# Substitutions in a nanobody designed against an AraC family regulator

The starting design is a nanobody (VHH) modelled against a largely helical, aromatic patch on an AraC family transcriptional regulator from Sphingobacteriaceae. All structures and binding outcomes here are computed, and none comes from an experiment.

Target: MVNKVINDFHSNLEGYFANEAARSGFPSVAYFAEKAFLSTNYFGDLVKHLTGKSATDYIQNYAITLAQQKLLNSTLTIGEISRSLGFEYPNYFAFFFRRKTGLSPTDYRKQSE

Starting design: QVQLQESGGGLVQAGGSLRLSCAASGSDFSNSIMGWYRQAPGKQRELVAAITDEGLIDYANSVKGRFTISRDNAANTVYLQMNSLKPEDTAVYYCNVALDLDDPGGPVYWGQGTQVTVSS

A model of the two together, with the target as the first chain:
């Protein structure tokens, strides 16, 4: 059973990437901890305890899933996807994506064609 | 507080070479991305080259084969060896550091810029 903190975290994460990331940047753990009225350290410890993953990993995995969906299901350029996720520079997004998936964003898109 | 100190710019004849360096201090740069961007008058700032602490490299197509990026992780210093310089390479070159590859929302820092001028 996932408690209220995790359910709210996921909802806030969805809302941030939908409405804020392009203008405010890639989200921090501190942002979500503040939304939960918790210190960053306590929030991180709680997320780790409840899910087995750090709050950082949780955020990054969500961002990667969303990036993968945009690569497969849209004609957005790599630069447009990068900005939509809050990366100011496309090469930072590309290094991040490759770190997490093992493929460049371009190769990932090609693989599914 | 992170500080970036660029050096190595200047005036050079076409076909010549320059080496830029950028020393970073004030933080832990393990897991950083270091690199170089440039901006010519009237143009947008563009990537030249970037390198991770593990040695993954990205070059702009316009400089491949002519420019080599490297870094000394012990000295927290990134270098750009620029060979076969062309007048089109004339720009202000900016050192750039993204502090933590695994924290995309984390801080990004810029140097003051160093002028590179390539005369024919």
């Amino acid at each position: 059973m996932v408690n209220k903190v995790i359910n709210d975290f996921h909802s806030n994460l969805e809302g941030y990437f939908a409405n804020e990331a392009a203008r405010s940047g890639f989200p921090s753990v501190a942002y979500f901890a503040e939304k939960a009225f918790l210190s960053t350290n306590y929030f991180g410890d709680l997320v780790k305890h409840l899910t087995g993953k750090s709050a950082t990993d949780y955020i990054q995995n969500y961002a990667i899933t969303l990036a993968q969906q945009k690569l497969l299901n849209s004609t957005l350029t790599i630069g447009e996807i990068s900005r939509s996720l809050g990366f100011e520079y496309p090469n930072y997004f590309a290094f991040f994506f490759r770190r997490k998936t093992g493929l460049s964003p371009t190769d990932y898109r090609k693989q599914s064609e | 507080q992170v500080q970036l100190q660029e050096s190595g710019g200047g005036l050079v004849q076409a076909g010549g070479s320059l080496r830029l360096s950028c020393a970073a201090s004030g933080s832990d740069f393990s897991n950083s991305i270091m690199g170089w961007y440039r901006q010519a008058p009237g143009k947008q700032r563009e990537l030249v080259a970037a390198i991770t602490d593990e040695g993954l490299i990205d070059y702009a197509n316009s400089v491949k084969g002519r420019f080599t990026i490297s870094r000394d992780n012990a000295a927290n210093t990134v270098y750009l060896q620029m060979n076969s310089l062309k007048p089109e390479d004339t720009a202000v070159y900016y050192c750039n550091v993204a502090l933590d590859l695994d924290d995309p929302g984390g801080p990004v820092y810029w140097g003051q810029g160093t002028q590179v001028t390539v005369s024919s």

Numbering is sequential along each chain and follows no antibody scheme. The binder's CDR2 gathers around target Phe95, while framework Tyr37, Leu47 and Trp110 cover target Tyr89 and Asn91. Ile33 of CDR1 joins Asn96, Ala98 and Val108 of CDR3 around target Tyr92. The tip of CDR3 sets Pro104 against target Phe26, Phe87 and Phe96. Binder Asn31 hydrogen-bonds to target Arg99, with which Glu54 and Asp102 form salt bridges.

Each mutant is made from, and compared with, the running best, initially the starting design.

## 1. Proline in place of Leu101

Should proline replace Leu101 in CDR3, the target is predicted to be held more weakly. Leucine touches target Phe95, Phe96 and Arg99, whereas proline reaches only Arg99, and binder Asn31 loses its hydrogen bond. The short, rigid ring may both cover less surface and constrain the loop.

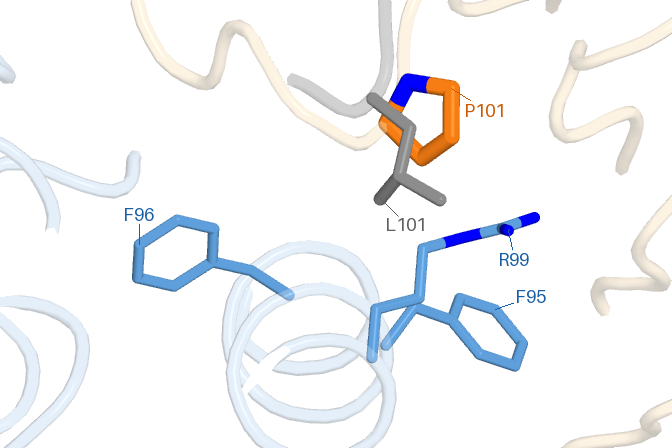
Proline in place of Leu101 beside Phe95, Phe96 and Arg99, with the old side chain gray, the new one orange and target residues blue, as in all close-ups. Here and below, any dashes link polar atoms that lie close in one sampled model; the text goes by what most predictions agree on, which may be fewer bonds.

## 2. Alanine in place of Pro104

Carrying alanine in place of Pro104, the binder is expected to attach far less firmly. No reliable bound arrangement emerges. Proline probably does two jobs that alanine cannot: filling the space among three target phenylalanines and fixing the bend of CDR3.

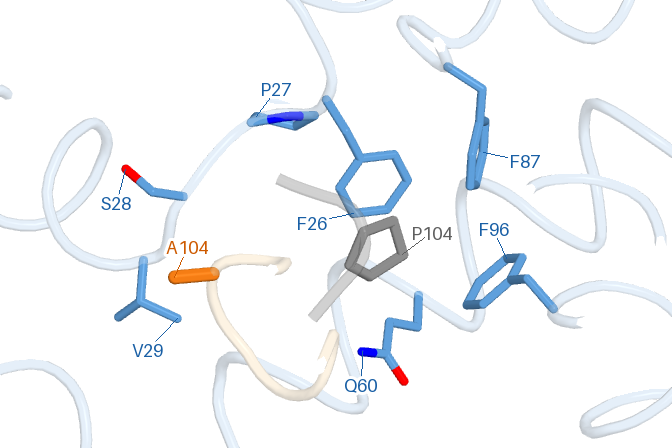
Alanine in place of Pro104, overlaid on the earlier pose near target Phe26, Phe87 and Phe96.

## 3. Glutamate in place of Val97

With glutamate in place of Val97 in CDR3, the binder is expected to bind less tightly. Both residues only graze target Tyr92, so direct contact explains little. Binder Asn31 loses its hydrogen bond to target Arg99, hinting that the charge disturbs the binder's own loops.

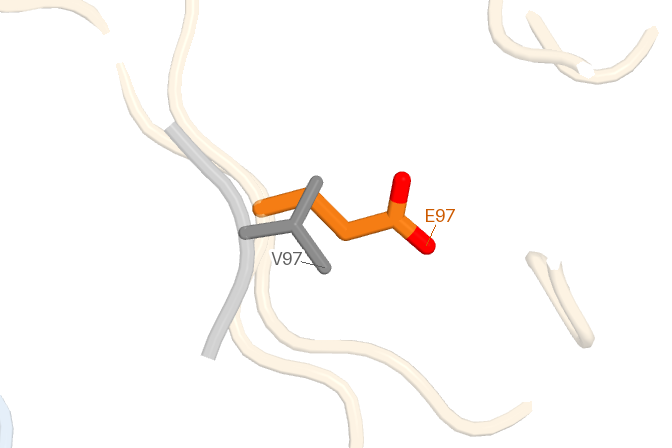
Glutamate in place of Val97, with no target residue close enough to draw.

## 4. Methionine in place of Ile57, arginine in place of Pro104, tryptophan in place of Val108

Together, methionine 57, arginine 104 and tryptophan 108 seem to hurt predicted binding severely. The complex cannot be modelled with confidence. A long, charged arginine among the target's phenylalanines is a plausible cause, but no substitution is isolated here.

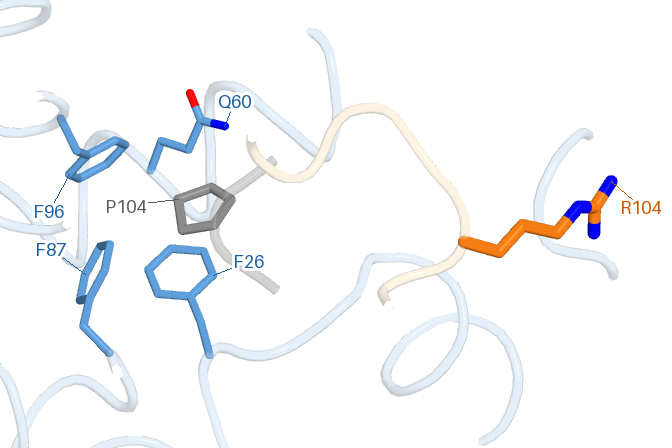
Arginine in place of Pro104, overlaid on the earlier pose near target Phe26, Gln60, Phe87 and Phe96.

## 5. Leucine in place of Ile33

Should leucine replace Ile33 in CDR1, the target is predicted to be held about equally tightly. Leucine keeps target Phe95 but lets go of Tyr92, and binder Leu101 loses target Phe96. Those contacts appear dispensable here. The running best keeps isoleucine.

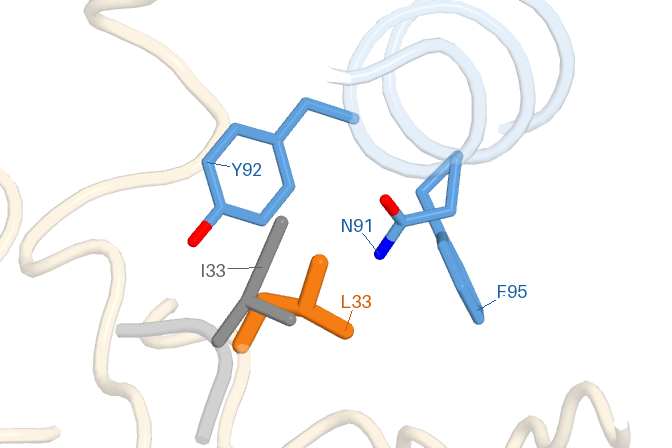
Leucine in place of Ile33 beside target Asn91, Tyr92 and Phe95.

## 6. Phenylalanine in place of Leu56, valine in place of Leu101, asparagine in place of Pro104

Carrying phenylalanine 56, valine 101 and asparagine 104, the binder is expected to attach far less firmly. Its placement on the target becomes uncertain. Losing Pro104 could suffice, as the alanine mutant suggests, though the two leucines also contacted target Phe95.

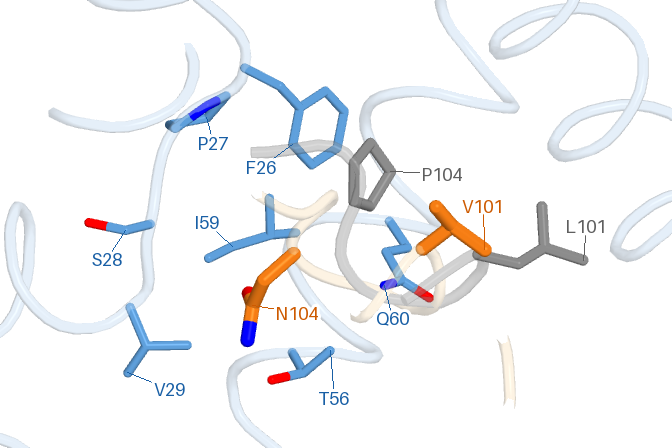
Asparagine in place of Pro104 and valine in place of Leu101, overlaid on the earlier pose near target Phe26, Ser28, Ile59 and Gln60.

## 7. Leucine in place of Val108

With leucine in place of Val108 in CDR3, the binder is expected to bind more tightly. Valine rests on target Tyr92 alone, while the longer leucine spans Tyr89 and Tyr92. Covering both rings apparently outweighs the lost contact between binder Leu101 and target Phe96. This mutant becomes the running best.

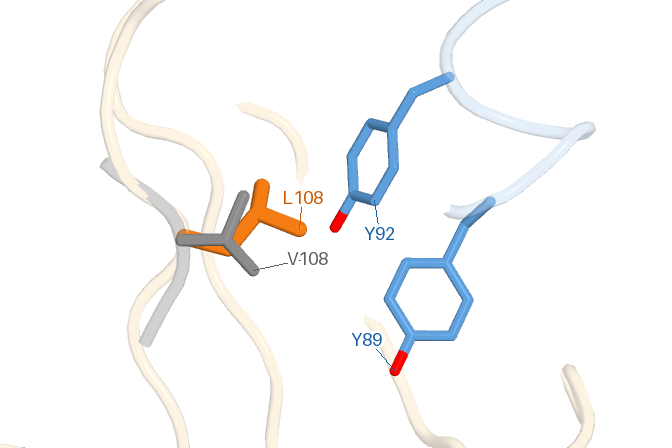
Leucine in place of Val108 beside target Tyr89 and Tyr92.

## 8. Histidine in place of Ala50, asparagine in place of Asp58, tryptophan in place of Leu101

Histidine 50, asparagine 58 and tryptophan 101 jointly seem to hurt predicted binding severely. Histidine adds contacts with target Asn91 and Tyr92, including a hydrogen bond to Asn91. However, residues 58 and 101 withdraw from target Phe95, and binder Asn31 loses its hydrogen bond. The added bulk may unseat the binder, though the cause is not isolated.

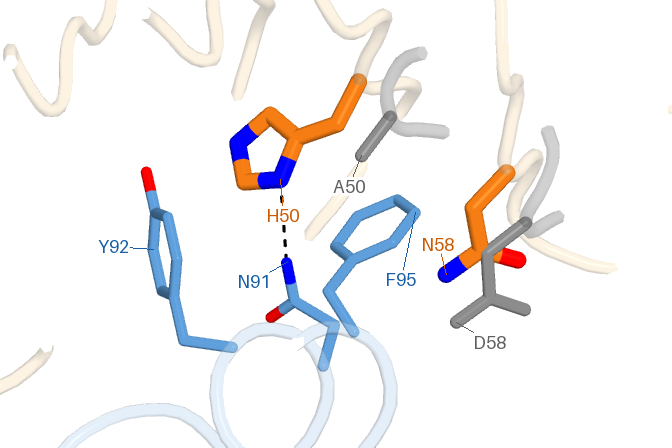
Histidine in place of Ala50 and asparagine in place of Asp58 beside target Asn91, Tyr92 and Phe95.

## 9. Isoleucine in place of Gly105

Should isoleucine replace Gly105 in CDR3, the target is predicted to be held more weakly. Glycine only brushes target Phe26; isoleucine lies against Phe26 and Ser28, and binder Asp102 packs against target Arg99. These gains do not explain the decline. A bulky, branched side chain may strain this turn.

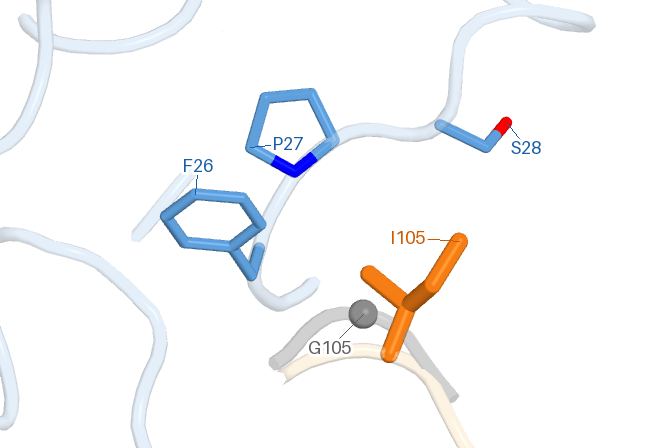
Isoleucine in place of Gly105 beside target Phe26, Pro27 and Ser28.

## 10. Threonine in place of Leu108

Carrying threonine in place of Leu108, the binder is expected to attach less firmly. The shorter, polar side chain leaves target Tyr89 and scarcely reaches Tyr92, to which binder Asn96 no longer hydrogen-bonds. New contacts from binder Asp100 and Leu101 apparently fail to compensate.

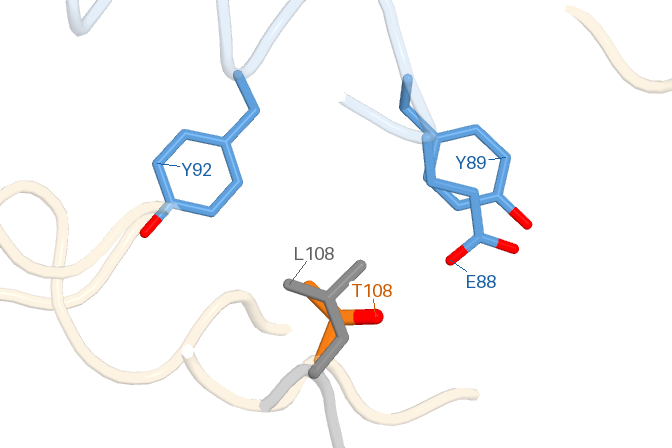
Threonine in place of Leu108 beside target Glu88, Tyr89 and Tyr92.

## 11. Threonine in place of Asn96

With threonine in place of Asn96 in CDR3, the binder is expected to bind far less tightly. Asparagine hydrogen-bonds to target Tyr92, whereas threonine makes no lasting contact. Its hydroxyl probably falls short of where the amide reaches.

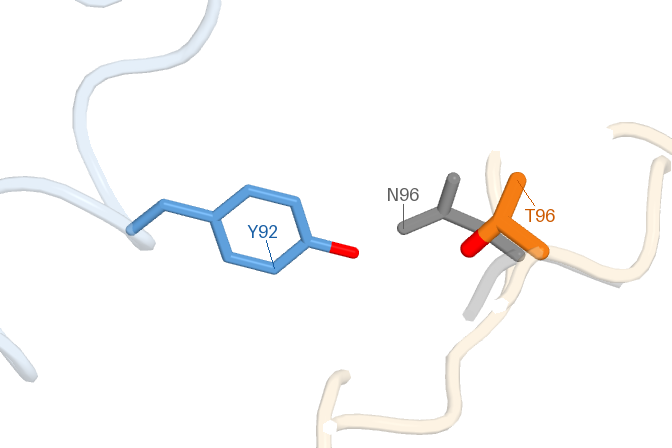
Threonine in place of Asn96 near target Tyr92.

## 12. Serine in place of Gly105

Serine in place of Gly105 seems to help predicted binding. Like isoleucine, it meets target Phe26 and Ser28, but its small, polar side chain may suit this loop surface without straining the turn. This mutant, which retains Leu108, becomes the running best.

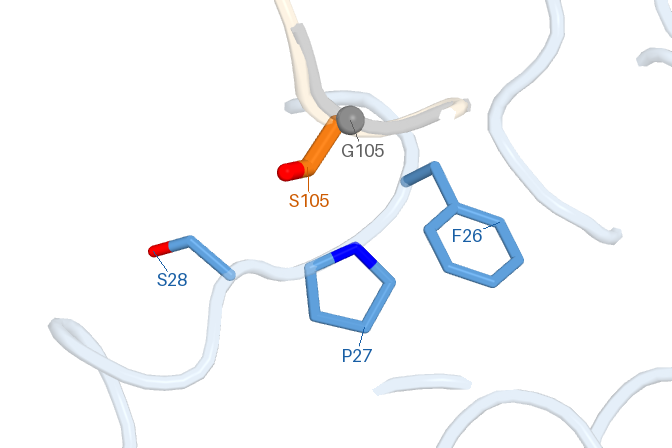
Serine in place of Gly105 beside target Phe26, Pro27 and Ser28.

## 13. Methionine in place of Leu101

Should methionine replace Leu101, the target is predicted to be held about equally tightly. Methionine keeps target Arg99 but loses Phe95, while binder Glu54 regains its salt bridge to Arg99. A flexible hydrophobic chain seems tolerated where proline is not. The running best is unchanged.

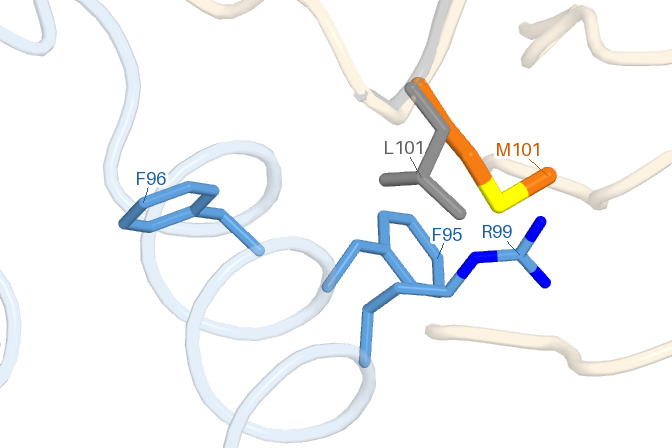
Methionine in place of Leu101 beside target Phe95, Phe96 and Arg99.

## 14. Valine in place of Thr52, serine in place of Leu56, asparagine in place of Ser105

Carrying valine 52, serine 56 and asparagine 105, the binder is expected to attach less firmly. Both CDR2 positions still touch target Phe95, but residue 56 loses leucine's contact with target Arg98. Asparagine trades packing against target Phe26 for a hydrogen bond to its backbone. Which change is costly remains unresolved.

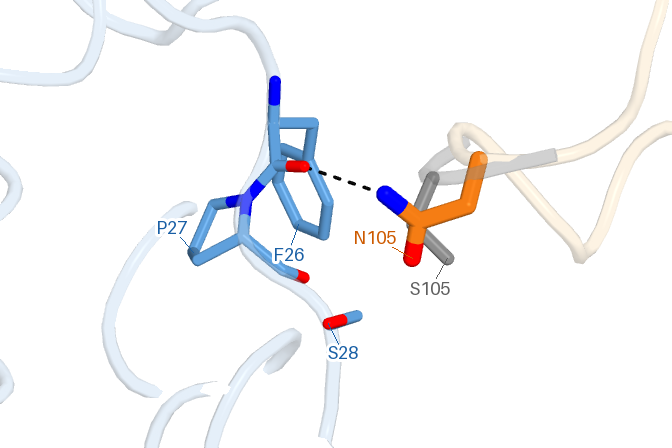
Asparagine in place of Ser105 beside target Phe26, Pro27 and Ser28.

## 15. Isoleucine in place of Pro104

With isoleucine in place of Pro104, the binder is expected to bind far less tightly. It touches the same target phenylalanines, yet binder Asn31 loses target Arg99 and Leu101 loses target Phe95. Hydrophobicity alone thus seems insufficient; proline's shape and backbone restraint probably matter.

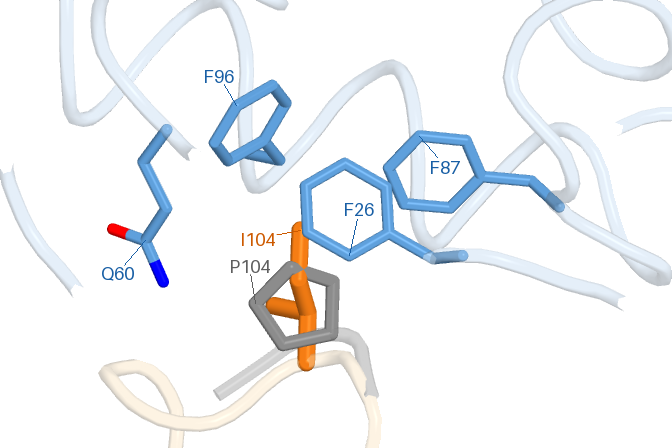
Isoleucine in place of Pro104 beside target Phe26, Gln60, Phe87 and Phe96.

## 16. Histidine in place of Asp58

Histidine in place of Asp58 in CDR2 seems to hurt predicted binding severely. Both residues lie against target Phe95, so the contacts offer no explanation. Lost negative charge or added bulk could be responsible.

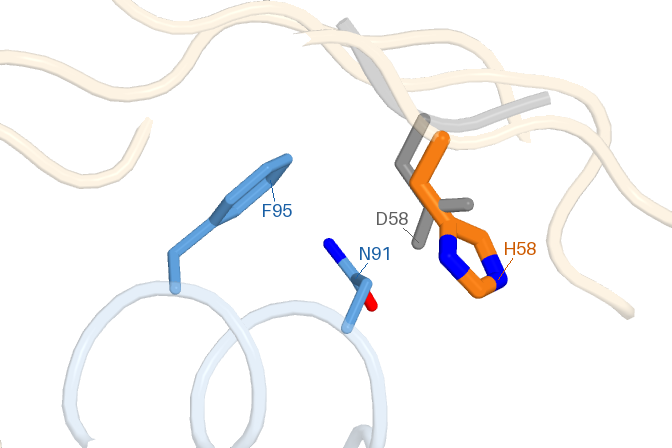
Histidine in place of Asp58 beside target Asn91 and Phe95.

## 17. Tryptophan in place of Asn31

Should tryptophan replace Asn31 in CDR1, the target is predicted to be held far more weakly. The hydrogen bond to target Arg99 gives way to packing. The large ring may crowd an arginine that CDR3 also engages.

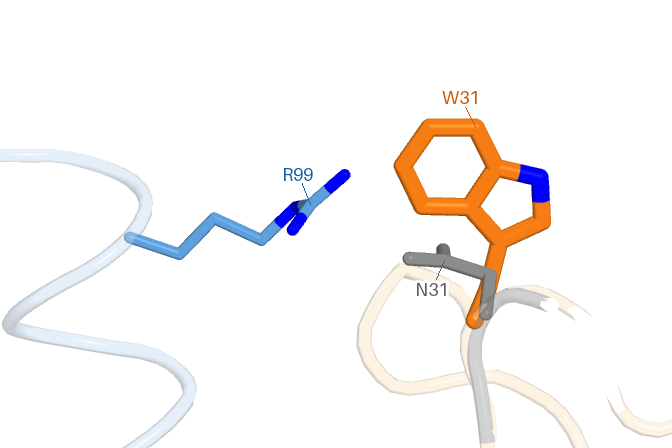
Tryptophan in place of Asn31 beside target Arg99.

## 18. Valine in place of Ile33, serine in place of Asp102, asparagine in place of Asp103

Carrying valine 33, serine 102 and asparagine 103, the binder is expected to attach far less firmly. Valine loses target Tyr92, although binder Leu101 regains target Phe96. Serine keeps the backbone hydrogen bond to target Gln60 but cannot form the salt bridge to Arg99, and residue 103 remains peripheral. The lost charge pairing is a likely contributor, untested on its own.

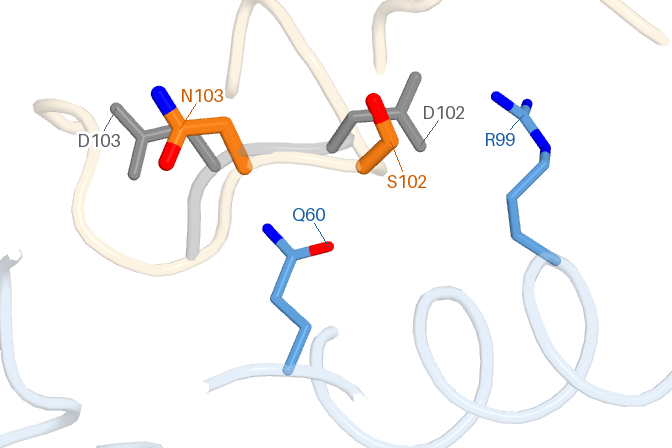
Serine in place of Asp102 and asparagine in place of Asp103 near target Gln60 and Arg99.

## 19. Isoleucine in place of Thr52, proline in place of Leu56, methionine in place of Leu101

With isoleucine 52, proline 56 and methionine 101, the binder is expected to bind more tightly. Isoleucine 52 keeps target Phe95, methionine touches Phe95 and Arg99, and proline makes no lasting contact. Binder Ile57 settles onto Phe95 as Ala50 and Asp58 leave it, and Asn31 loses its hydrogen bond. Since methionine alone changes little, a reshaped, more hydrophobic CDR2 may contribute, but no single substitution can be credited. All three enter the running best.

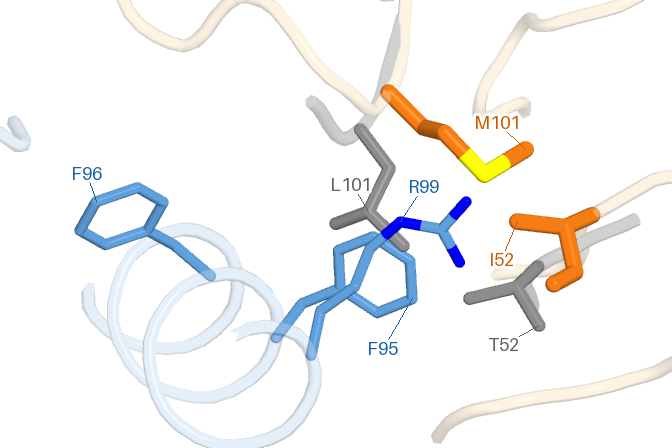
Methionine in place of Leu101 and isoleucine in place of Thr52 beside target Phe95, Phe96 and Arg99.

## The final design

Mutant 19 is the best overall, carrying Ile52, Pro56, Met101, Ser105 and Leu108. Its interface is modelled with confidence, and its predicted binding is far stronger than that of the starting design.

Final design: QVQLQESGGGLVQAGGSLRLSCAASGSDFSNSIMGWYRQAPGKQRELVAAIIDEGPIDYANSVKGRFTISRDNAANTVYLQMNSLKPEDTAVYYCNVALDMDDPSGPLYWGQGTQVTVSS

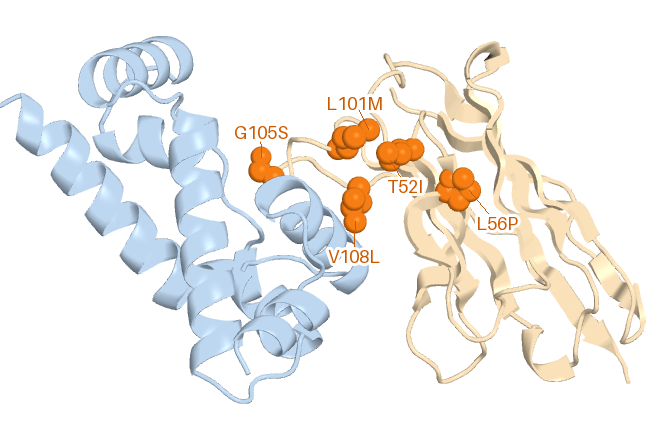
The whole final complex, with the target pale blue, the binder pale orange and side chains that differ from the start as orange spheres.

## What the target asks of a binder

The predictions favor closely fitted hydrophobic cover for the target's aromatic rings. Binder position 104 needs proline against target Phe26, Phe87 and Phe96. Leucine at 108 spans target Tyr89 and Tyr92 better than valine or threonine, alongside the unvaried framework contacts. Target Phe95 accepts aliphatic side chains from binder positions 33, 52, 57 and 101, with leucine or methionine suitable at 101.

They also favor a few well-placed polar groups: binder Asn96 for its hydrogen bond to target Tyr92, a small serine at 105 beside target Phe26 and Ser28, and probably Asp102 opposite target Arg99.

The changes to avoid are replacing Pro104, shortening Asn96, and introducing tryptophan at 31, histidine at 58, glutamate at 97, proline at 101 or isoleucine at 105. Extra contacts do not by themselves improve predicted binding; the favored side chains appear to be those that fit the surface while suiting the shape of the binder's loops.